Engineer: This site on an archaeal pilus assembly protein mixes carboxylates, basic side chains and hydrophobic patches. How does a nanobody cover it without burying charges that have no partner?

Target: MYADTDFFLALLKKNDWLKRNAERIYKNYKNEMWTSGLTLNELILISYREGNDPIEIVEKASRLIEIREPIIGTEGYLSACYLMKKYDMTPFDALHAVYCGKDAIISSDKKYDEIGLKRIKLEEK

Starting nanobody: EVQLVESGGGLVQPGGSLRLSCAASGFTFRRYYMSWVRQAPGKGLEWVSYISSSGSSTNYADSVKGRFTISRDNSKNTLYLQMNSLRAEDTASYYCARNFLRRHTIDVWGQGTLVTVSS

The two are predicted to dock like this:
Amino acid sequence: MYADTDFFLALLKKNDWLKRNAERIYKNYKNEMWTSGLTLNELILISYREGNDPIEIVEKASRLIEIREPIIGTEGYLSACYLMKKYDMTPFDALHAVYCGKDAIISSDKKYDEIGLKRIKLEEK
Amino acid sequence: EVQLVESGGGLVQPGGSLRLSCAASGFTFRRYYMSWVRQAPGKGLEWVSYISSSGSSTNYADSVKGRFTISRDNSKNTLYLQMNSLRAEDTASYYCARNFLRRHTIDVWGQGTLVTVSS
Repeated sequence: MYADTDFFLALLKKNDWLKRNAERIYKNYKNEMWTSGLTLNELILISYREGNDPIEIVEKASRLIEIREPIIGTEGYLSACYLMKKYDMTPFDALHAVYCGKDAIISSDKKYDEIGLKRIKLEEK
Repeated sequence: EVQLVESGGGLVQPGGSLRLSCAASGFTFRRYYMSWVRQAPGKGLEWVSYISSSGSSTNYADSVKGRFTISRDNSKNTLYLQMNSLRAEDTASYYCARNFLRRHTIDVWGQGTLVTVSS
């Protein structure tokens, strides 16, 4: 199952409102979880914006969950653009959906339900 | 230049209702997720709710589910929080917030509006 960047933020931030839910999901599914380099890119951008150490955050994320680097090609990027246009998705949410492929996605965003992905609901206990 | 200005706070009795507004300027409002965050006196920040850029997806903290409704009007660049069945523990400064990149990160804050729930 694919974890988007929100899962990592919920798990790693001290006071995130979804932290307990993220910890429960991690405990139950950590050996079946993966994410892409897109998550690492977002964590780096967030670290830069917040003044945090990006090395520390990337190292933590890479120890928690398998990082896969699927090659989605130009076709994958065009599919993400289609999702943005049709479903009014933000760029990175659309790219997460493309990287996720046929897997279930761990996220708190109901938009993934609308596009037909199977979602593990981060917002539910 | 980027600004979020909250309004609608005040004194209300338990069980009452209040509607907060947040006027956004200086950015393309319809492209951003937005959040409400509150801070009770002497406590840390508590996330209350977020809403997607189109308004089609919302989420709430357990403490406010069923009582609070987040909404937005992209034609007016305005975010709303309808608060019903208010309780003393809802007393806080309520902040309008613009999410950066993710639903869990915030890069712009309003100045806050005080809500006091007291008998």

Analyst: All structures and binding effects here are computed, not measured, and may be mistaken. Numbering is sequential along each chain, not by an antibody scheme. Initially, CDR3 reaches the target's aspartates with Arg102 and Arg103, while framework Trp47 rests on target Trp17.

Engineer: What happens with p.Ser54Tyr and p.Ser57Thr in CDR2, plus p.Arg103Pro in CDR3?

Analyst: A large predicted loss. Originally, Ser54 grazes the target, Ser57 hydrogen-bonds to target Asp109, and Arg103 forms salt bridges with target Asp4, Asp6, Asp93 and Asp109. The mutant has no reliable placement, so no single substitution can be blamed.

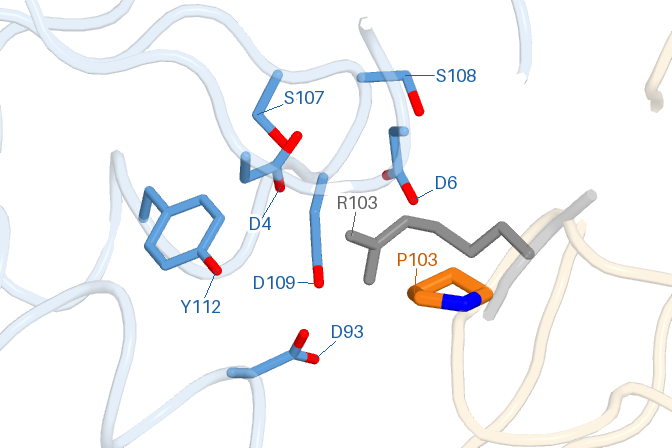
p.Arg103Pro near target Asp4, Asp6, Asp93 and Asp109, with the old side chain gray, the new one orange and target residues blue. Here and below, any dashes link polar atoms that lie close in one sampled model; a bond that most other predictions lack is treated as absent in the text.

Engineer: And p.Arg102Lys, in CDR3?

Analyst: Predicted binding is about level with the starting design, which remains the incumbent. Lysine keeps arginine's salt bridges to target Asp4 and Asp93 but drops those to Asp6 and Glu42. New ones elsewhere, including binder Arg30 to target Asp88, may compensate.

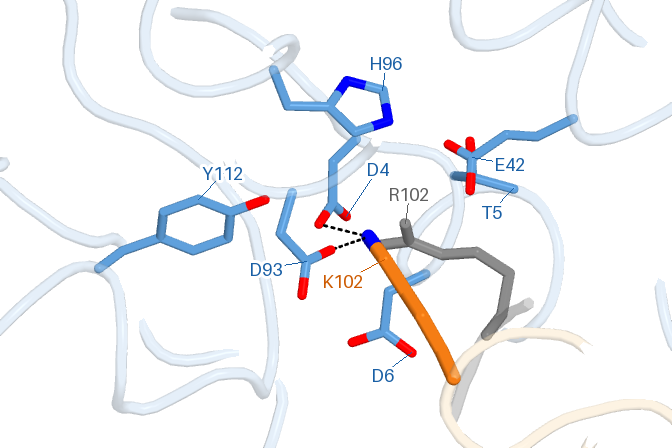
p.Arg102Lys beside target Asp4, Asp6, Glu42 and Asp93.

Engineer: What about p.Ser53Leu in CDR2, with p.Ser57Thr and p.Arg103Pro?

Analyst: This mutant outperforms the incumbent in silico and replaces it. Leu53 lies against target Asp88 and Thr90, where serine hardly reached. Thr57 trades the bond to target Asp109 for packing and hydrogen bonds around Lys111 and Glu114. Pro103 gives up arginine's salt bridges but still rests on target Asp109. Credit cannot be divided, though Thr57 and Pro103 evidently can be accommodated.

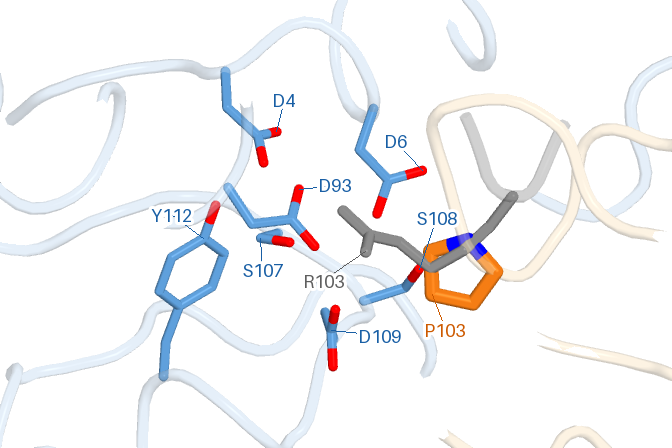
p.Arg103Pro with target Asp4, Asp6, Asp93 and Asp109.

Engineer: How does p.Ser54Tyr fare alone on that background?

Analyst: It is predicted to bind more weakly, so the incumbent stays. Ser54 hydrogen-bonds to target Asp88 through both backbone and side chain, whereas tyrosine only leans against it. A small hydroxyl probably suits that carboxylate better than a ring.

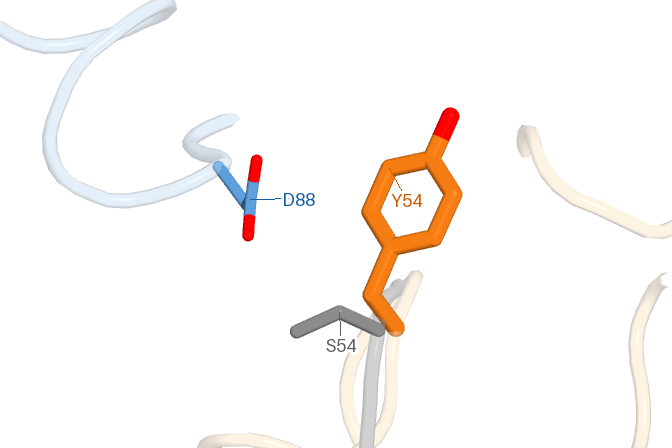
p.Ser54Tyr next to target Asp88.

Engineer: Suppose p.Ser54Tyr comes with p.Arg31Asn in CDR1 and p.His104Tyr in CDR3?

Analyst: That is a predicted gain, and all three carry forward. Tyr104 keeps histidine's packing on target Trp17 and Leu18, exchanges a hydrogen bond to Ser108 for packing, and reaches Glu123. Tyr54 now makes the backbone bond to target Asp88, which binder Ser52 and Ser56 also engage. Position 31 has no lasting contact either way. The larger ring at 104 is a plausible contributor, but it is not isolated.

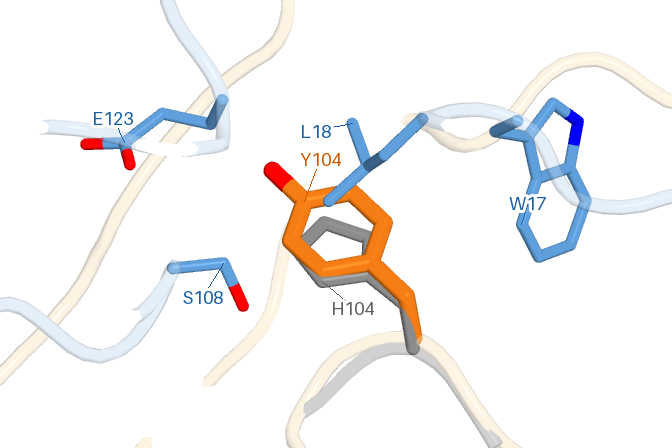
p.His104Tyr among target Trp17, Leu18, Ser108 and Glu123.

Engineer: Next, p.Leu53Asn, p.Tyr54Gly and p.Tyr104Arg?

Analyst: The mutant underperforms badly in silico and is dropped. Asn53 adds hydrogen bonds to target Asp88, while Gly54 keeps only its backbone bond. Arg104 pairs with target Asp6 and Asp16 but leaves Trp17, as do framework Val37 and Leu45. The new polar bonds, costly to desolvate, may not repay that lost packing.

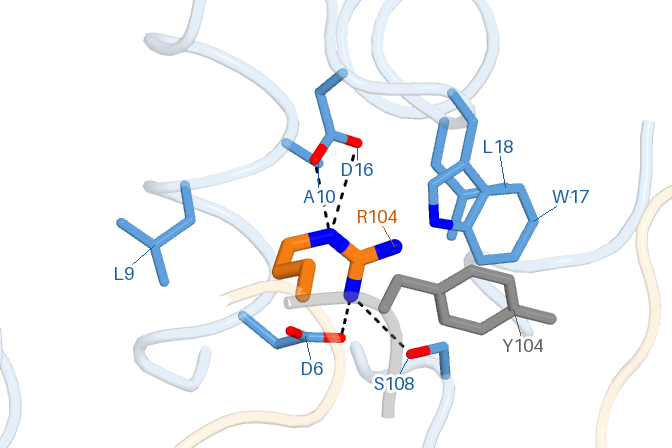
p.Tyr104Arg with target Asp6, Asp16, Trp17 and Leu18.

Engineer: Does removing a hydroxyl with p.Tyr54Phe matter?

Analyst: Predicted binding is essentially unchanged, and Tyr54 stays. Phenylalanine preserves the backbone bond and the packing against target Asp88, suggesting that the phenolic hydroxyl contributes little.

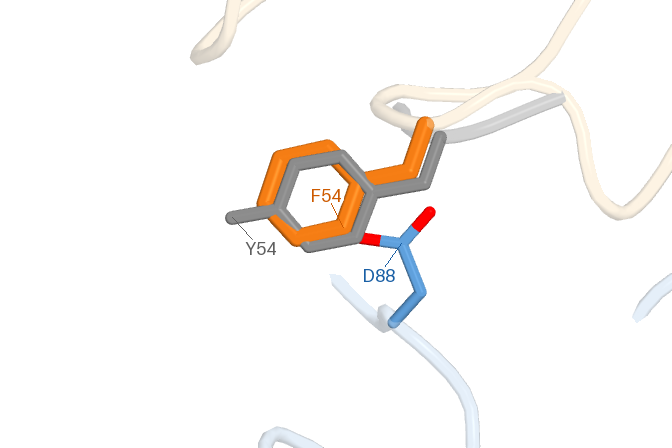
p.Tyr54Phe beside target Asp88.

Engineer: And p.Thr58His, in CDR2?

Analyst: It ties in silico and is not kept. Both residues bond to target Lys110 through their backbone, which probably explains the tolerance.

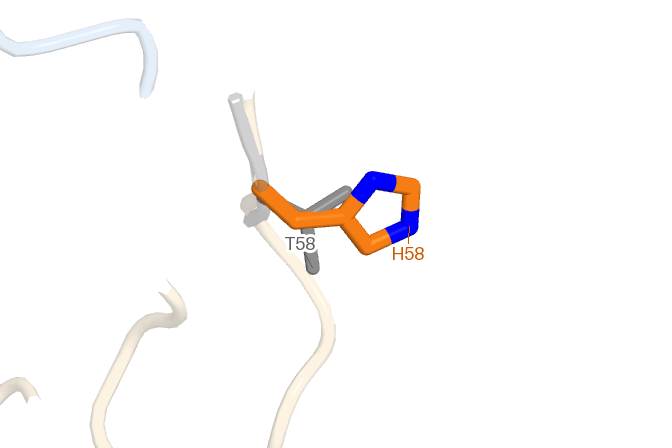
p.Thr58His, with no target residue close enough to be drawn.

Engineer: What does restoring arginine with p.Pro103Arg do?

Analyst: It brings a large predicted loss, so proline stays. Pro103 sits against target Asp109, while the arginine mutant has no dependable pose. Since arginine formed salt bridges in the starting design, context seems to matter. Proline's restricted backbone may support the present loop shape, although the contacts cannot establish that.

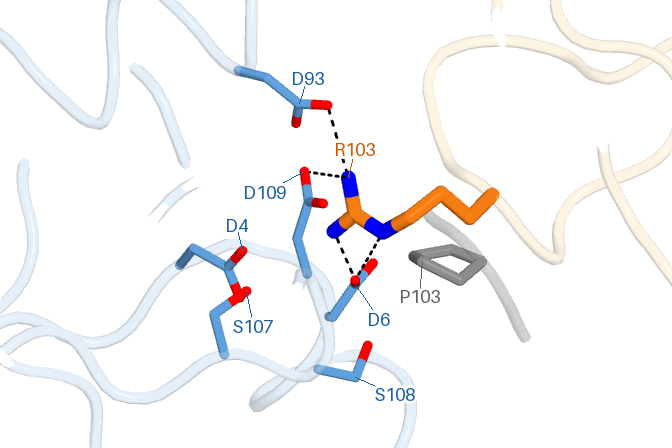
p.Pro103Arg near target Asp4, Asp6, Asp93 and Asp109.

Engineer: How about p.Ser52Arg in CDR2, with p.Phe100Tyr and p.Arg102Tyr in CDR3?

Analyst: The prediction is far weaker binding, and the incumbent stands. There, Ser52 bonds to target Asp88, Phe100 covers target Ile46 and Arg49, and Arg102 pairs with target Asp6 and Asp16. The mutant cannot be placed with confidence. Removing a positive charge from an acidic patch is one possible cause.

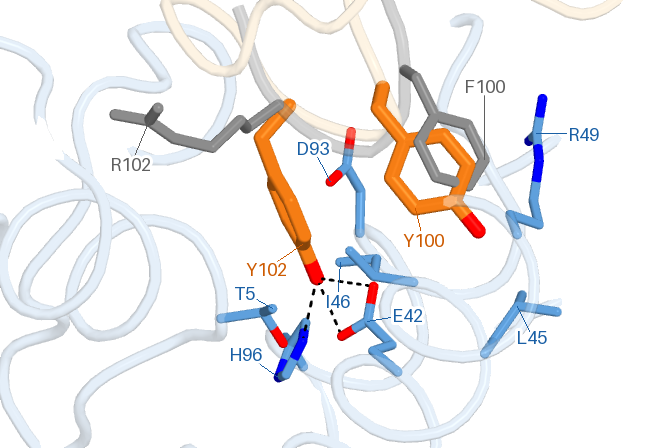
p.Arg102Tyr and p.Phe100Tyr with target Glu42, Ile46, Arg49 and Asp93.

Engineer: Take p.Leu53Gly, p.Tyr54Arg and p.Tyr104Arg together.

Analyst: They give a steep predicted loss and are discarded. They remove the side chains lying on target Thr90, Asp88 and Trp17, and no trustworthy pose emerges. Both mutants carrying Arg104 fare poorly, but both also alter positions 53 and 54, so the cause is unresolved.

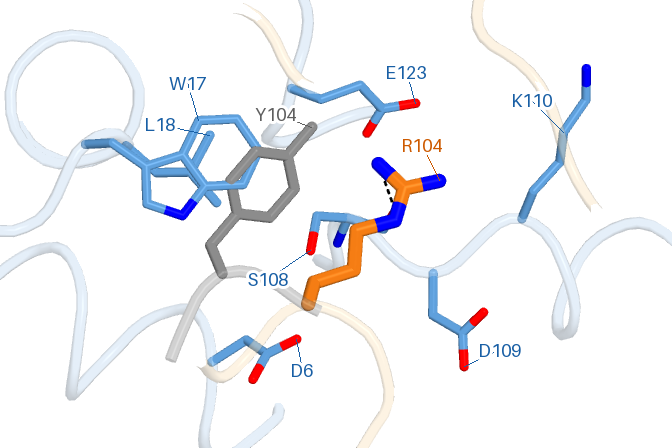
p.Tyr104Arg near target Trp17, Leu18, Ser108 and Glu123.

Engineer: What of p.Leu53Thr and p.Ser56Tyr in CDR2, with p.Phe100Ile?

Analyst: This combination falls far below the incumbent in silico and is set aside. Leu53 and Phe100 supply packing that smaller, beta-branched residues might not match, and tyrosine could crowd the spot where Ser56 bonds to target Asp88 and Lys111. With the mutant's placement uncertain, these remain conjectures.

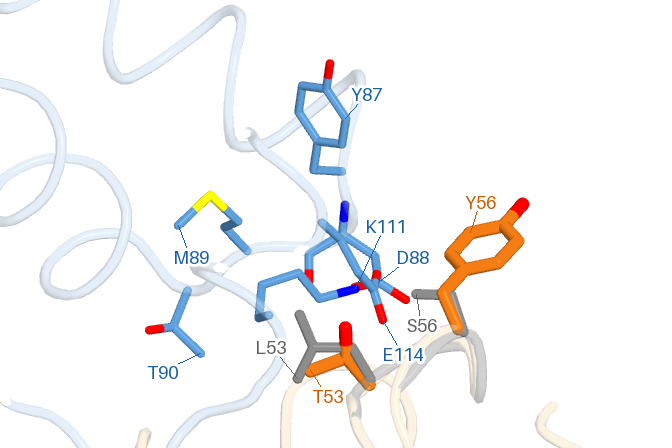
p.Ser56Tyr and p.Leu53Thr, laid onto the incumbent's pose, with target Asp88, Thr90 and Lys111.

Engineer: And the reversion p.Tyr54Ser?

Analyst: It is predicted to bind more tightly and becomes the incumbent. Serine keeps the backbone bond and packing on target Asp88 and adds a side-chain hydrogen bond, although binder Ser52 and Ser56 release that residue. Serine thus beats tyrosine in both backgrounds, implying that the earlier gain came from Tyr104, Asn31 or both.

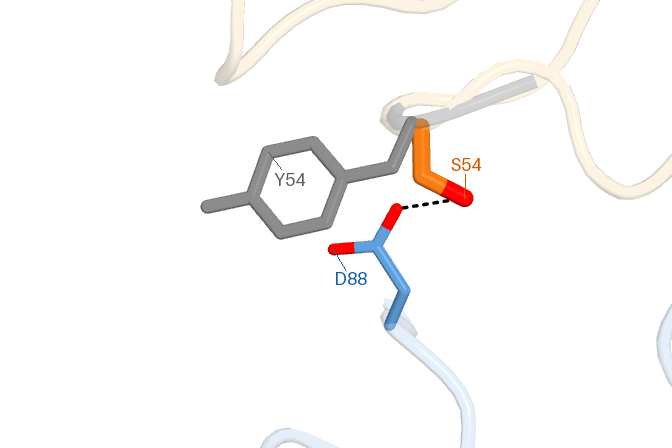
p.Tyr54Ser beside target Asp88.

Engineer: What follows from p.Ser56Thr, with p.Pro103Ala and p.Thr105Asn in CDR3?

Analyst: A large predicted loss, so none is kept. Thr56 retains the bond to target Lys111, and Asn105 engages target Leu9 and Lys13, which threonine only brushed. However, Ala103 loses proline's contact with target Asp109, and binder Arg102 switches from target Asp16 to Asp4. A looser CDR3 could be responsible, but the contacts hardly explain so large a drop.

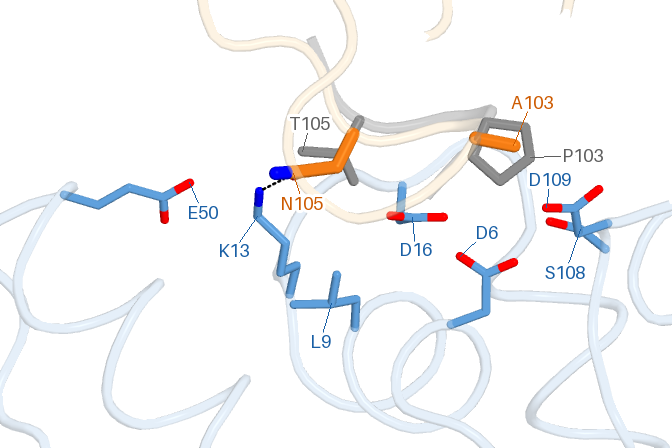
p.Thr105Asn and p.Pro103Ala with target Leu9, Lys13, Ser108 and Asp109.

Engineer: And p.Ser56Pro, p.Thr57Tyr and p.Phe100Trp?

Analyst: This mutant is expected to bind much more weakly, leaving the incumbent in place. Ser56 and Thr57 both hydrogen-bond to target Lys111, and Phe100 lies on target Arg49. Proline has no hydrogen-bond donor, and the larger rings may not fit, but there is no credible pose to check this against.

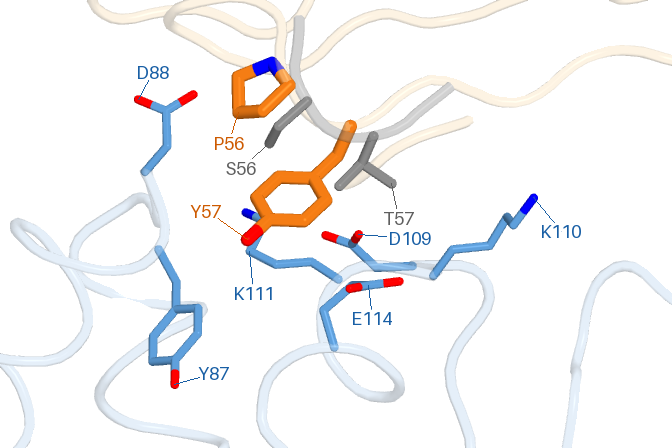
p.Thr57Tyr and p.Ser56Pro near target Lys110, Lys111 and Glu114.

Engineer: Which design comes out best overall?

Analyst: The one carrying p.Arg31Asn, p.Ser53Leu, p.Ser57Thr, p.Arg103Pro and p.His104Tyr. It shows a large predicted gain over the start, with a confidently modelled interface.

Final nanobody: EVQLVESGGGLVQPGGSLRLSCAASGFTFRNYYMSWVRQAPGKGLEWVSYISLSGSTTNYADSVKGRFTISRDNSKNTLYLQMNSLRAEDTASYYCARNFLRPYTIDVWGQGTLVTVSS

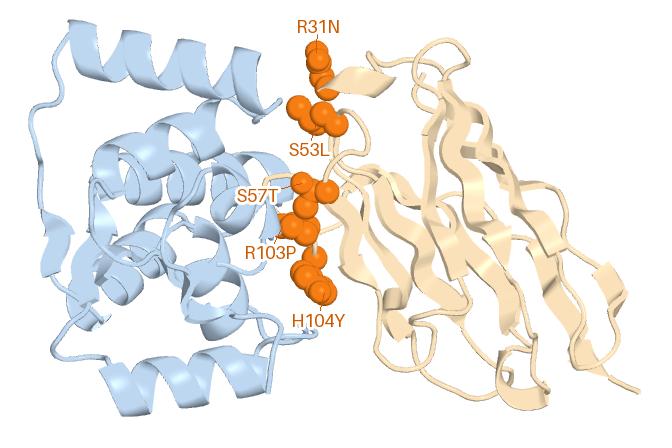
The whole final complex, with the target pale blue, the binder pale orange and side chains that differ from the start as orange spheres.

Engineer: So what does this target want from a binder?

Analyst: The predictions favor hydrophobic cover for target Trp17, supplied by Tyr104, Ile106 and framework Val37 and Trp47. In CDR2, they favor Leu53 against target Thr90, a small hydroxyl at 54 for target Asp88, and compact polar residues at 56 and 57 for target Lys111 and Glu114. In CDR3, Phe100 and Asp107 meet target Arg49, Leu101 covers target Ile46, and a positive charge at 102 faces the target's aspartates, with Pro103 beside it.

They disfavor tyrosine or, probably, phenylalanine at 54, and arginine at 103 in the improved background. Arginine at 104, bulky rings at 56 or 57, and replacements for Phe100 also look risky, though these appear only in combinations. Even on this acidic surface, extra salt bridges do not reliably bring a predicted gain.